# Swapping side chains on a minibinder for CysO-cysteine peptidase

The target is the bacterial CysO-cysteine peptidase.

Target sequence: MLTIRADLVEAMVAHARADHPDEACGVLAGPEGSDRPERYIPMVNAERSPTFYRFDSGEQLKVWRAMEDADEAPVVIYHSHTGTEAYPSRTDIALASEPDAHYVLISTRDPDEHEIRSYRIADGVVTEEPVTIVEQY

Starting binder sequence: RKPSRTFIVYAELLEFLYNQLKSGKGKPDTREILKEAFEYLKNYEKKYPEDMSEERKKILEEVEKFLQ

Structure prediction before any mutation:
């Protein structure tokens, strides 16, 4: 179950709103095995697309290497949907390669409200989990 | 012991970037990024040869020739 600081949620939502109508993406790093992300890492969507995302390859190499060097893991992998609900697409499910991560989806389809949900994605199976938002850990 | 998360990502990006360059779709920096992934994987192979499948070894050899 994901426990997340409000400032990290605000950062992800702000990124999603800023990139709308293109999908935003990024990572929240934290200790291996933690459900409490600590570090916000916005990333470039290499697709620059309202319907798909893919991490910029150069950024992805650097970010994963830096997390490994710091004994961190991608606790959250997030991206936004700009015209659909906060649920992973078939492509998102097929490409998910971090079964221990919390996959967070943010829908910006409503200009006045955002929808944020969290999932586990393992072996093509999607399981929604609650999100607990806190001010501090 | 299982292969590191970084090994898996680098292996996947190596193949993706190599195919991008072969098909003429690469960006100006794609070759440089491919070389970074290649160097990581060669060093990983020296340390953990048992984590390299035969398919990944073949791709690594192809990329090595391509980069020379």
């Amino acid at each position: 179950m994901l426990t997340i600081r409000a400032d990290l949620v605000e950062a992800m939502v702000a990124h999603a709103r800023a990139d709308h109508p293109d999908e935003a993406c990024g990572v929240l790093a934290g200790p291996e095995g933690s459900d409490r992300p600590e570090r916000y890492i916005p990333m470039v969507n290499a697709e620059r697309s309202p319907t798909f995302y893919r991490f910029d390859s150069g950024e992805q190499l650097k970010v994963w290497r830096a997390m490994e060097d710091a004994d961190e893991a991608p606790v959250v992998i997030y991206h936004s949907h700009t015209g659909t609900e906060a649920y992973p697409s078939r492509t998102d499910i097929a490409l998910a390669s971090e079964p221990d991560a919390h996959y967070v989806l943010i829908s910006t389809r409503d200009p006045d409200e955002h929808e944020i949900r969290s999932y586990r994605i393992a072996d093509g199976v999607v399981t929604e989990e609650p999100v607990t938002i806190v001010e501090q850990y | 012991r299982k292969p590191s998360r970084t090994f898996i990502v680098y292996a996947e990006l190596l193949e993706f970037l190599y195919n991008q360059l072969k098909s003429g779709k690469g960006k100006p920096d794609t070759r440089e990024i491919l070389k970074e992934a290649f160097e990581y994987l060669k060093n990983y192979e020296k340390k953990y040869p048992e984590d390299m499948s035969e398919e990944r070894k073949k791709i690594l050899e192809e990329v090595e020739k391509f980069l020379q």

All the structures and changes in binding described here are predicted by computer, and none has been measured.

1. With R5M+T6M+K27M, predicted binding is about the same as for the starting design. The binder's R5 forms salt bridges with target E32 and E98; uncharged M5 gives these up and lies against W64, M67 and E68. Binder M6 trades a hydrogen bond to target E68 for broader packing, and M27 makes no lasting contact. Meanwhile, the binder's K2 finds salt bridges to target E32 and D100, which may offset the losses. The starting design stays.

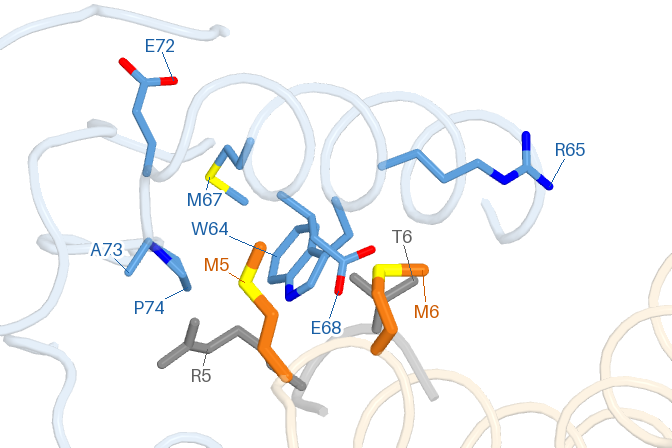
R5M+T6M near target W64, R65, M67 and E68, with old side chains in gray, new ones in orange and target residues in blue. In every panel, a dashed line is a polar contact in that particular model; the description keeps to bonds found in a majority of the models.

2. F16I+L17V+Y40R is predicted to bind much worse and is dropped. In the starting design, binder F16, L17 and Y40 rest against target R54, S57 and R65, respectively. The swaps shrink the first two side chains and put a positive charge where the third meets an arginine. Either change could hurt, but the candidate cannot be placed reliably on the target, so there are no new contacts to check.

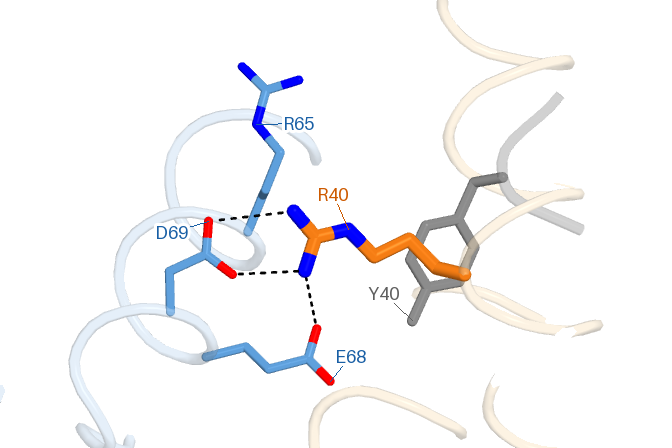
Y40R with target R65, E68 and D69.

3. R5F alone makes predicted binding stronger. The binder loses the arginine's salt bridges to target E32 and E98, but the new ring keeps the contacts with W64, A73 and P74 and adds M67, E68 and E72. Much of this patch is nonpolar, which plausibly suits phenylalanine. Elsewhere, binder K2 gains a salt bridge to target D100, and binder E12 a hydrogen bond to target S97. This becomes the best design so far.

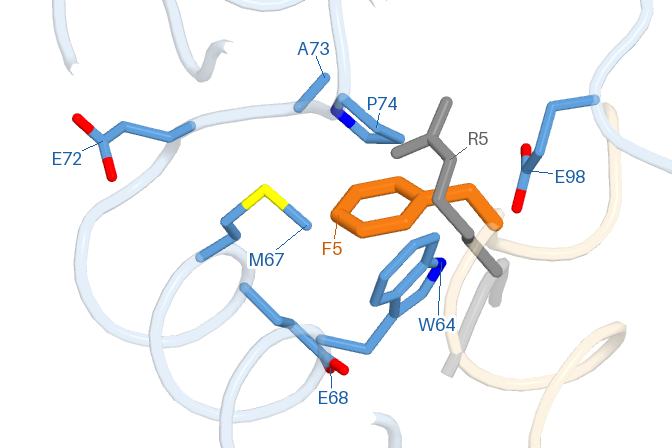
R5F among target W64, M67, A73, P74 and E98.

4. Predicted affinity falls sharply with S4R+F5R+T30S. Binder R5 recovers its salt bridges to target E32 and E98, and binder R4 adds one to target E68, while S30 stays off the interface. Against that, the phenylalanine's packing is gone, as is a hydrogen bond from binder T6 to the backbone of target W64. Extra salt bridges evidently do not guarantee a better prediction, and the best design so far keeps F5.

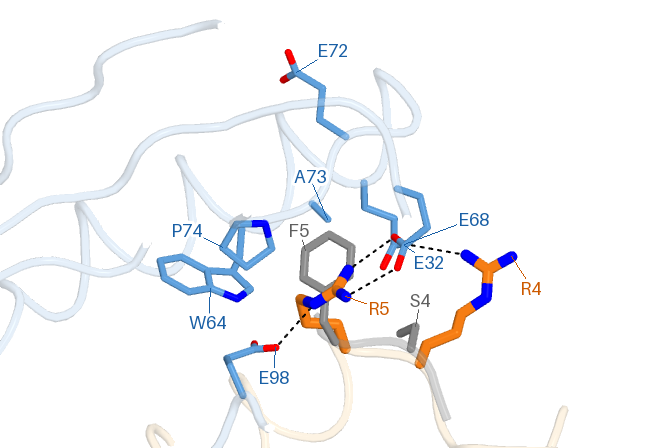
F5R+S4R with target E32, W64, E68 and E98.

5. F5R+E12V+F16Y is a much poorer predicted binder than the best design so far. Binder position 5 again exchanges aromatic packing for salt bridges. Valine at binder position 12 cannot make the glutamate's hydrogen bond to target S97, while binder Y16 leans on target R54 as F16 does. The lost ring and lost hydrogen bond are both suspects, but their effects cannot be separated. None of these swaps is kept.

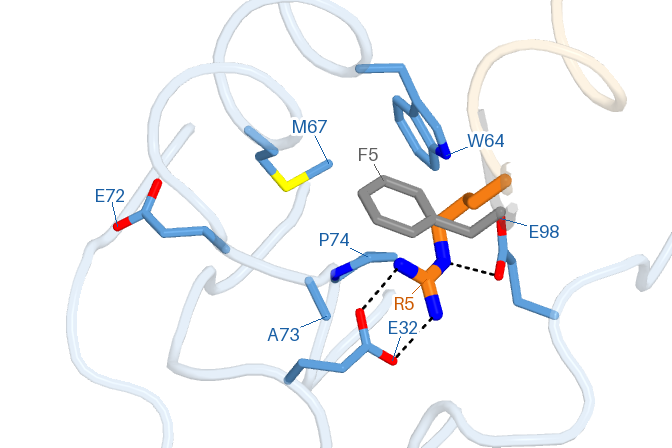
F5R beside target E32, W64, M67, P74 and E98.

6. With P3E+S4R+E15D, computed binding goes up. Of the new binder residues, only E3 makes a lasting contact, against target E68. The binder's K2 switches its salt bridge from target D100 to D71, and binder I8 and L13 gain contacts with target S97 and S57, although T6 loses its hydrogen bond to the target backbone. The first helix may be settling differently, with no single swap clearly responsible. All three join F5 in the best design so far.

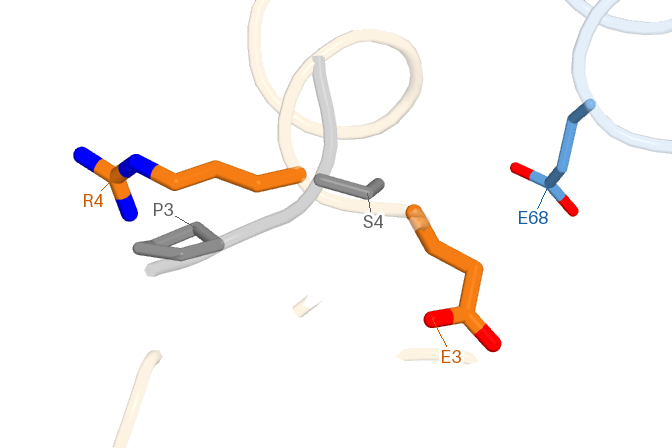
P3E+S4R near target E68, with the old binder laid onto the new pose.

7. E12T+K27H+I33W weakens predicted binding. The large binder W33 reaches target S57 and L61 as well as G58, which the isoleucine already meets. However, binder position 12 loses its hydrogen bond to target S97, and position 27 its faint contact with target D56. Binder E36 also leaves target L61, and the negative charge of binder E3 comes close to that of target E68. These costs may outweigh the wider packing, and the candidate is set aside.

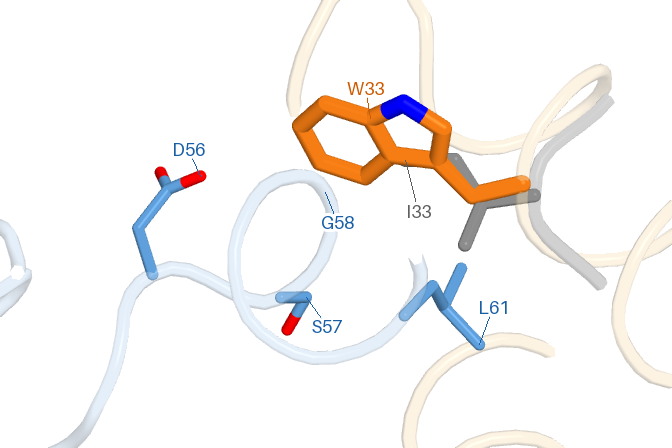
I33W with target D56, S57, G58 and L61.

8. E3L+E12L+L13N leaves predicted affinity essentially unchanged. Binder L3 lets go of target E68, and binder L12 only grazes target S97, where the glutamate makes a hydrogen bond. In return, the amide of binder N13 hydrogen-bonds to target S57 and Q60 while staying against L61, and binder R4 pairs with target E32 and E68. Gains and losses seem to balance, so the best design so far stands.

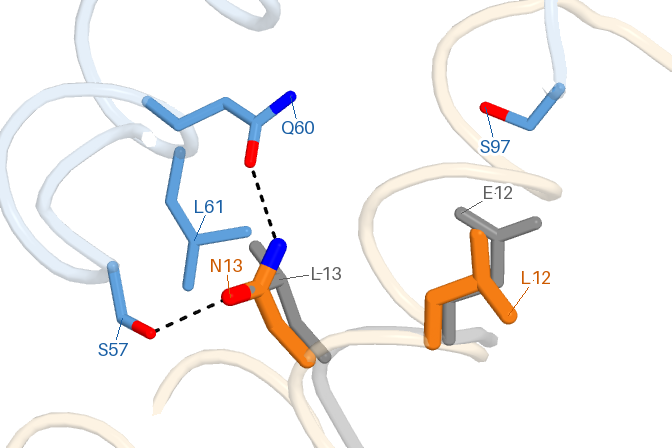
L13N+E12L alongside target S57, Q60, L61 and S97.

9. Computed binding goes down steeply with E12K+L13Y+Y40R, and the swaps are discarded. Beforehand, binder E12 hydrogen-bonds to target S97, binder L13 sits against target S57 and L61, and binder Y40 lies along target R65 while hydrogen-bonding to E68. Afterward, no trustworthy pose emerges. Candidate 2 shares both this result and Y40R, which suggests that arginine is unwelcome beside target R65, though neither candidate isolates that swap.

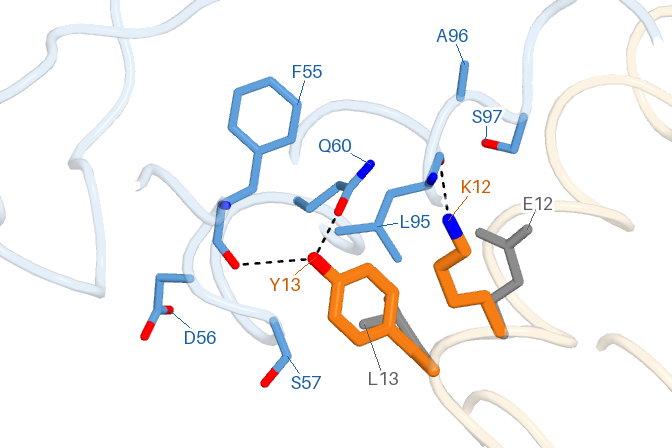
L13Y+E12K near target F55, S57, Q60 and S97.

10. F5R+F7A+Y10A is predicted to bind better. Binder R5 again bridges to target E32 and E98 while lying against W64, A73 and P74. Binder position 7 has no lasting contact before or after, and A10 only brushes target L61, giving up the tyrosine's packing and backbone hydrogen bond. Binder T6 regains its hydrogen bond to the backbone of target W64. Since F5R also appears in two large predicted losses, its value probably depends on the surrounding residues; perhaps a smaller neighbor lets the helix seat differently. This is now the best design so far.

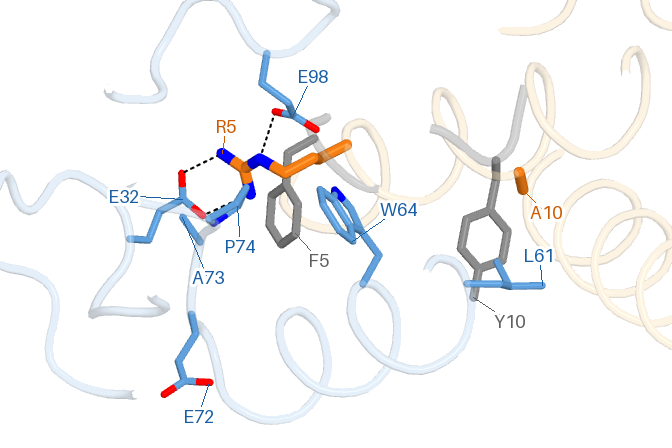
F5R+Y10A with target E32, L61, W64, P74 and E98.

11. Predicted affinity falls with E3N+R5K+I33H. Binder N3 replaces a close approach of like charges with a hydrogen bond to target E68, which looks helpful. But binder K5, though paired with target E98 and D100, loses E32 and the contacts with W64, A73 and P74. Binder H33 also loses target S57. Lysine seems to supply arginine's charge without the packing offered by its flat tip. The candidate is not carried forward.

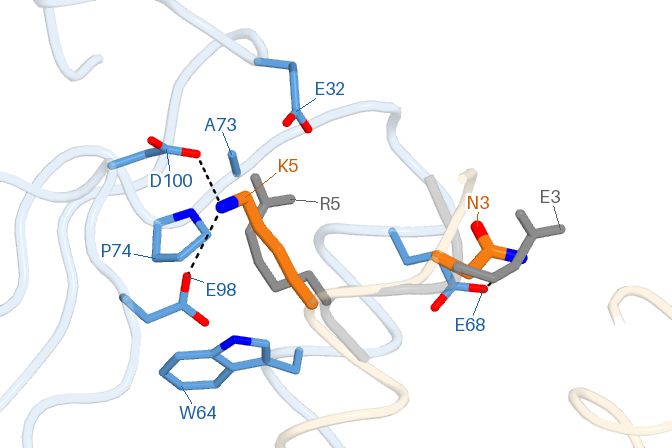
R5K+E3N among target E32, W64, E68, E98 and D100.

12. The single swap L13M gives a poorer predicted binder. Methionine meets the same target residues as leucine, S57 and L61, so the local contacts do not explain the result. Farther along the helix, binder T6 loses its hydrogen bond to the backbone of target W64 and its contact with R65. The longer, unbranched side chain may shift the helix a little. L13 stays.

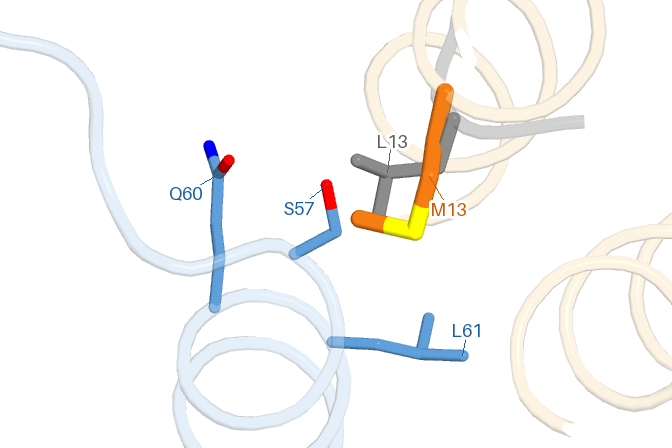
L13M beside target S57, Q60 and L61.

13. With E3K alone, predicted binding is weaker. Charge would suggest the opposite, because binder E3 sits close to the negative target E68. Yet the lysine forms no salt bridge and hardly reaches E68, while the binder's K2 moves its packing from target E68 to E32. How the start of the helix fits may matter more than this one charge pairing, and E3 is retained.

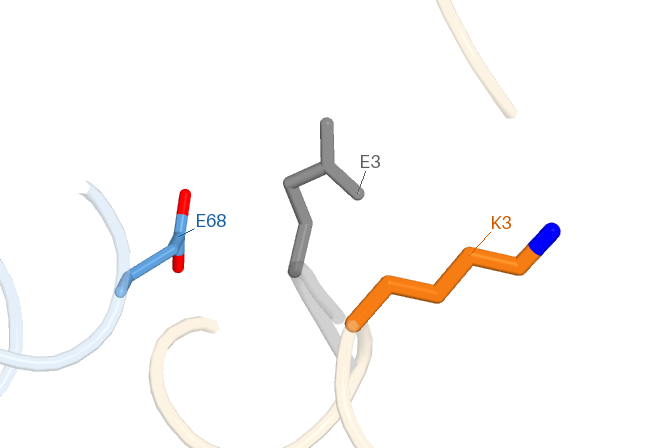
E3K with target E68.

14. E3K+R5K+F16W is predicted to bind far worse and is dropped. As in candidate 11, binder K5 pairs with target E98 and D100 but abandons E32, W64, A73 and P74. Binder K3 still touches target E68, and binder W16 keeps the contact with target R54. E3K is already unfavorable alone, and the lost packing at position 5 plausibly adds to the damage, though a cost from tryptophan cannot be excluded.

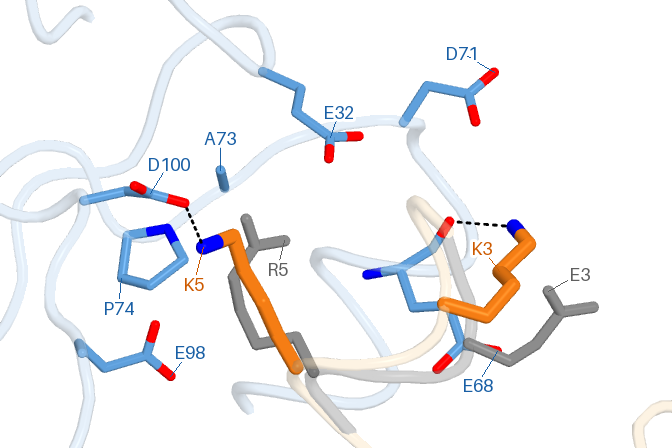
R5K+E3K near target E32, E68, P74, E98 and D100.

15. T6I+V9L+E36K sends computed binding down a long way. The binder's T6 hydrogen-bonds to target E68 and the backbone of W64; isoleucine occupies the same site with no hydroxyl and makes neither bond. Binder L9 adds target L61 to its contacts with Q60 and W64, while K36 stays marginal. Binder R5 loses target A73, and binder Y40 loses target R65, hinting that the extra bulk disturbs the fit. The swaps are left behind.

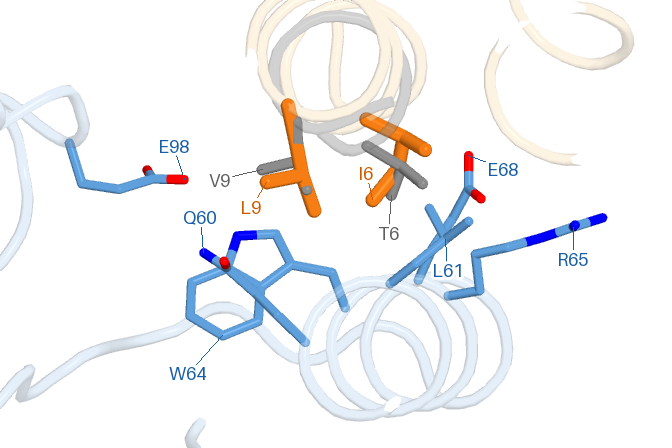
T6I+V9L with target Q60, L61, W64, R65 and E68.

16. Predicted binding holds roughly steady with A10L+I33V+E54P. Binder L10 reaches target L61 and R65, binder V33 preserves the contacts with target S57 and G58, and P54, in the binder's third helix, is off the interface. The added packing may be canceled by binder T6 losing its hold on target W64 and R65. The best design so far is unchanged.

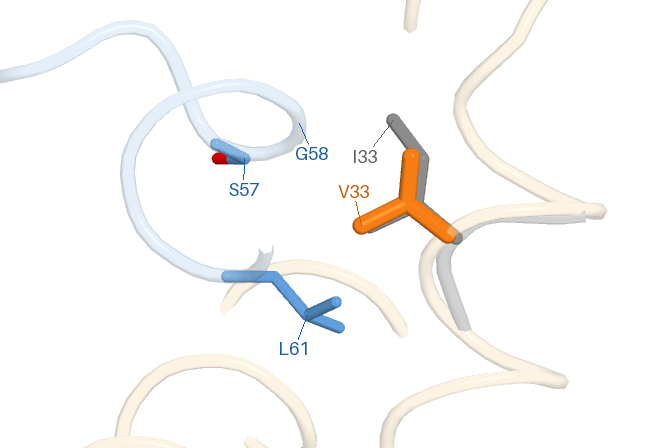
I33V alongside target S57, G58 and L61.

17. E3D+R5M+A10G makes predicted binding much weaker. Binder D3 meets target E68 much as the glutamate does. Binder M5, however, loses the salt bridges and only skims target W64 and E98, without the packing that methionine finds in candidate 1. Binder G10 loses even the light touch on target L61, and glycine tends to destabilize helices. Both changes could contribute, and the candidate is rejected.

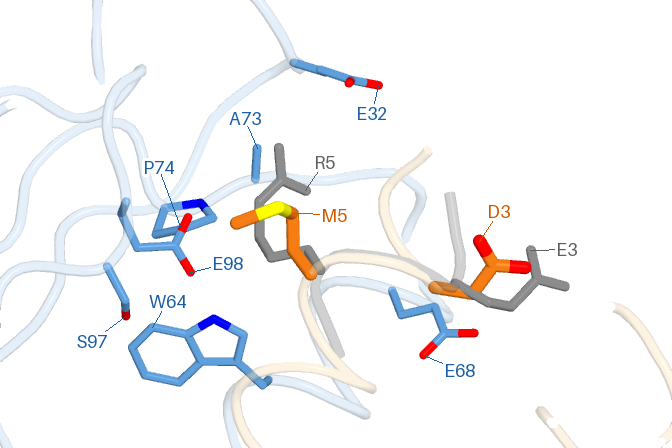
R5M+E3D among target E32, W64, E68, P74 and E98.

18. A10K is predicted to bind about as well as the best design so far. Where the binder's alanine brushes target L61, the lysine makes only a glancing contact with the target's E10, and the binder adopts a different pose. The tie therefore says little about how lysine suits the original site. A10 stays.

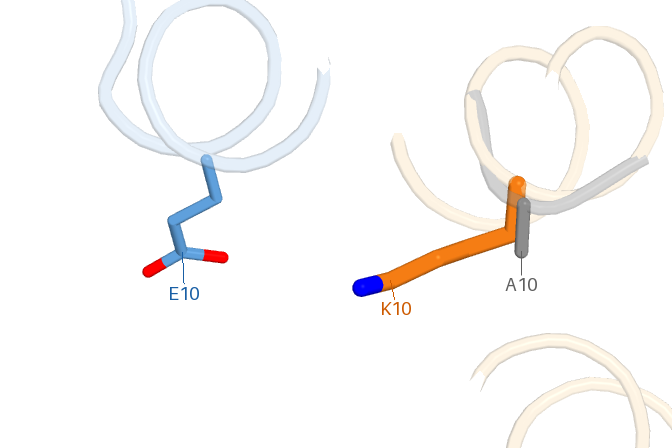
A10K near target E10, with the old binder laid onto the new pose.

The best design overall is candidate 10, which carries P3E+S4R+F7A+Y10A+E15D relative to the start, with position 5 back at its original arginine. It is predicted to bind far better than the starting design, and its interface is modelled with confidence.

Final binder sequence: RKERRTAIVAAELLDFLYNQLKSGKGKPDTREILKEAFEYLKNYEKKYPEDMSEERKKILEEVEKFLQ

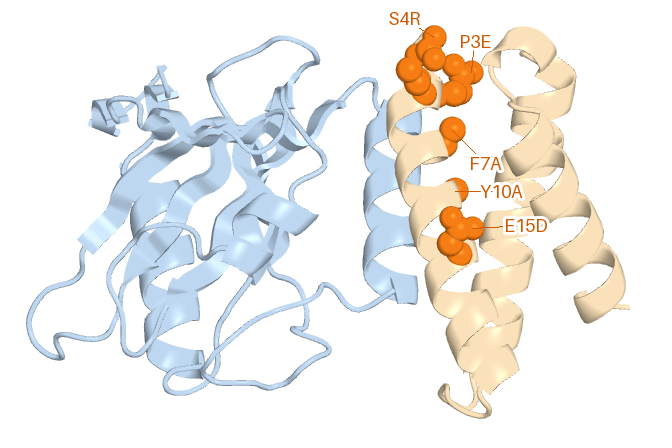
The whole final complex, with the target in pale blue, the binder in pale orange and the side chains that differ from the start as orange spheres.

The predictions favor a binder whose first helix lies along the target helix spanning S57 to E68. Binder position 5 needs a large side chain that covers target W64, A73 and P74. Phenylalanine does so and wins the only direct comparison, while the final design's arginine does so and also pairs with target E32 and E98. Binder position 6 appears suited to threonine, which hydrogen-bonds to target E68 and the W64 backbone, and position 9 to a compact valine against target Q60 and W64. At binder position 13, leucine is preferred over methionine against target S57 and L61, though asparagine is tolerated in one combination. Position 10 can be as small as alanine.

Around this core, binder F16 meets target R54, binder L17 and I33 cover target S57, and binder Y40 offers a ring and a hydroxyl to target R65 and E68. The binder's K2 and K27 supply positive charges for target D71 and D56.

The clearest swaps to avoid are E3K and L13M, each of which lowers predicted affinity alone. Y40R, R5K and T6I+V9L are also suspect, although they appear only alongside other swaps. Overall, the predictions favor side chains that preserve the fit of the first helix over those that merely add bulk or an opposite charge.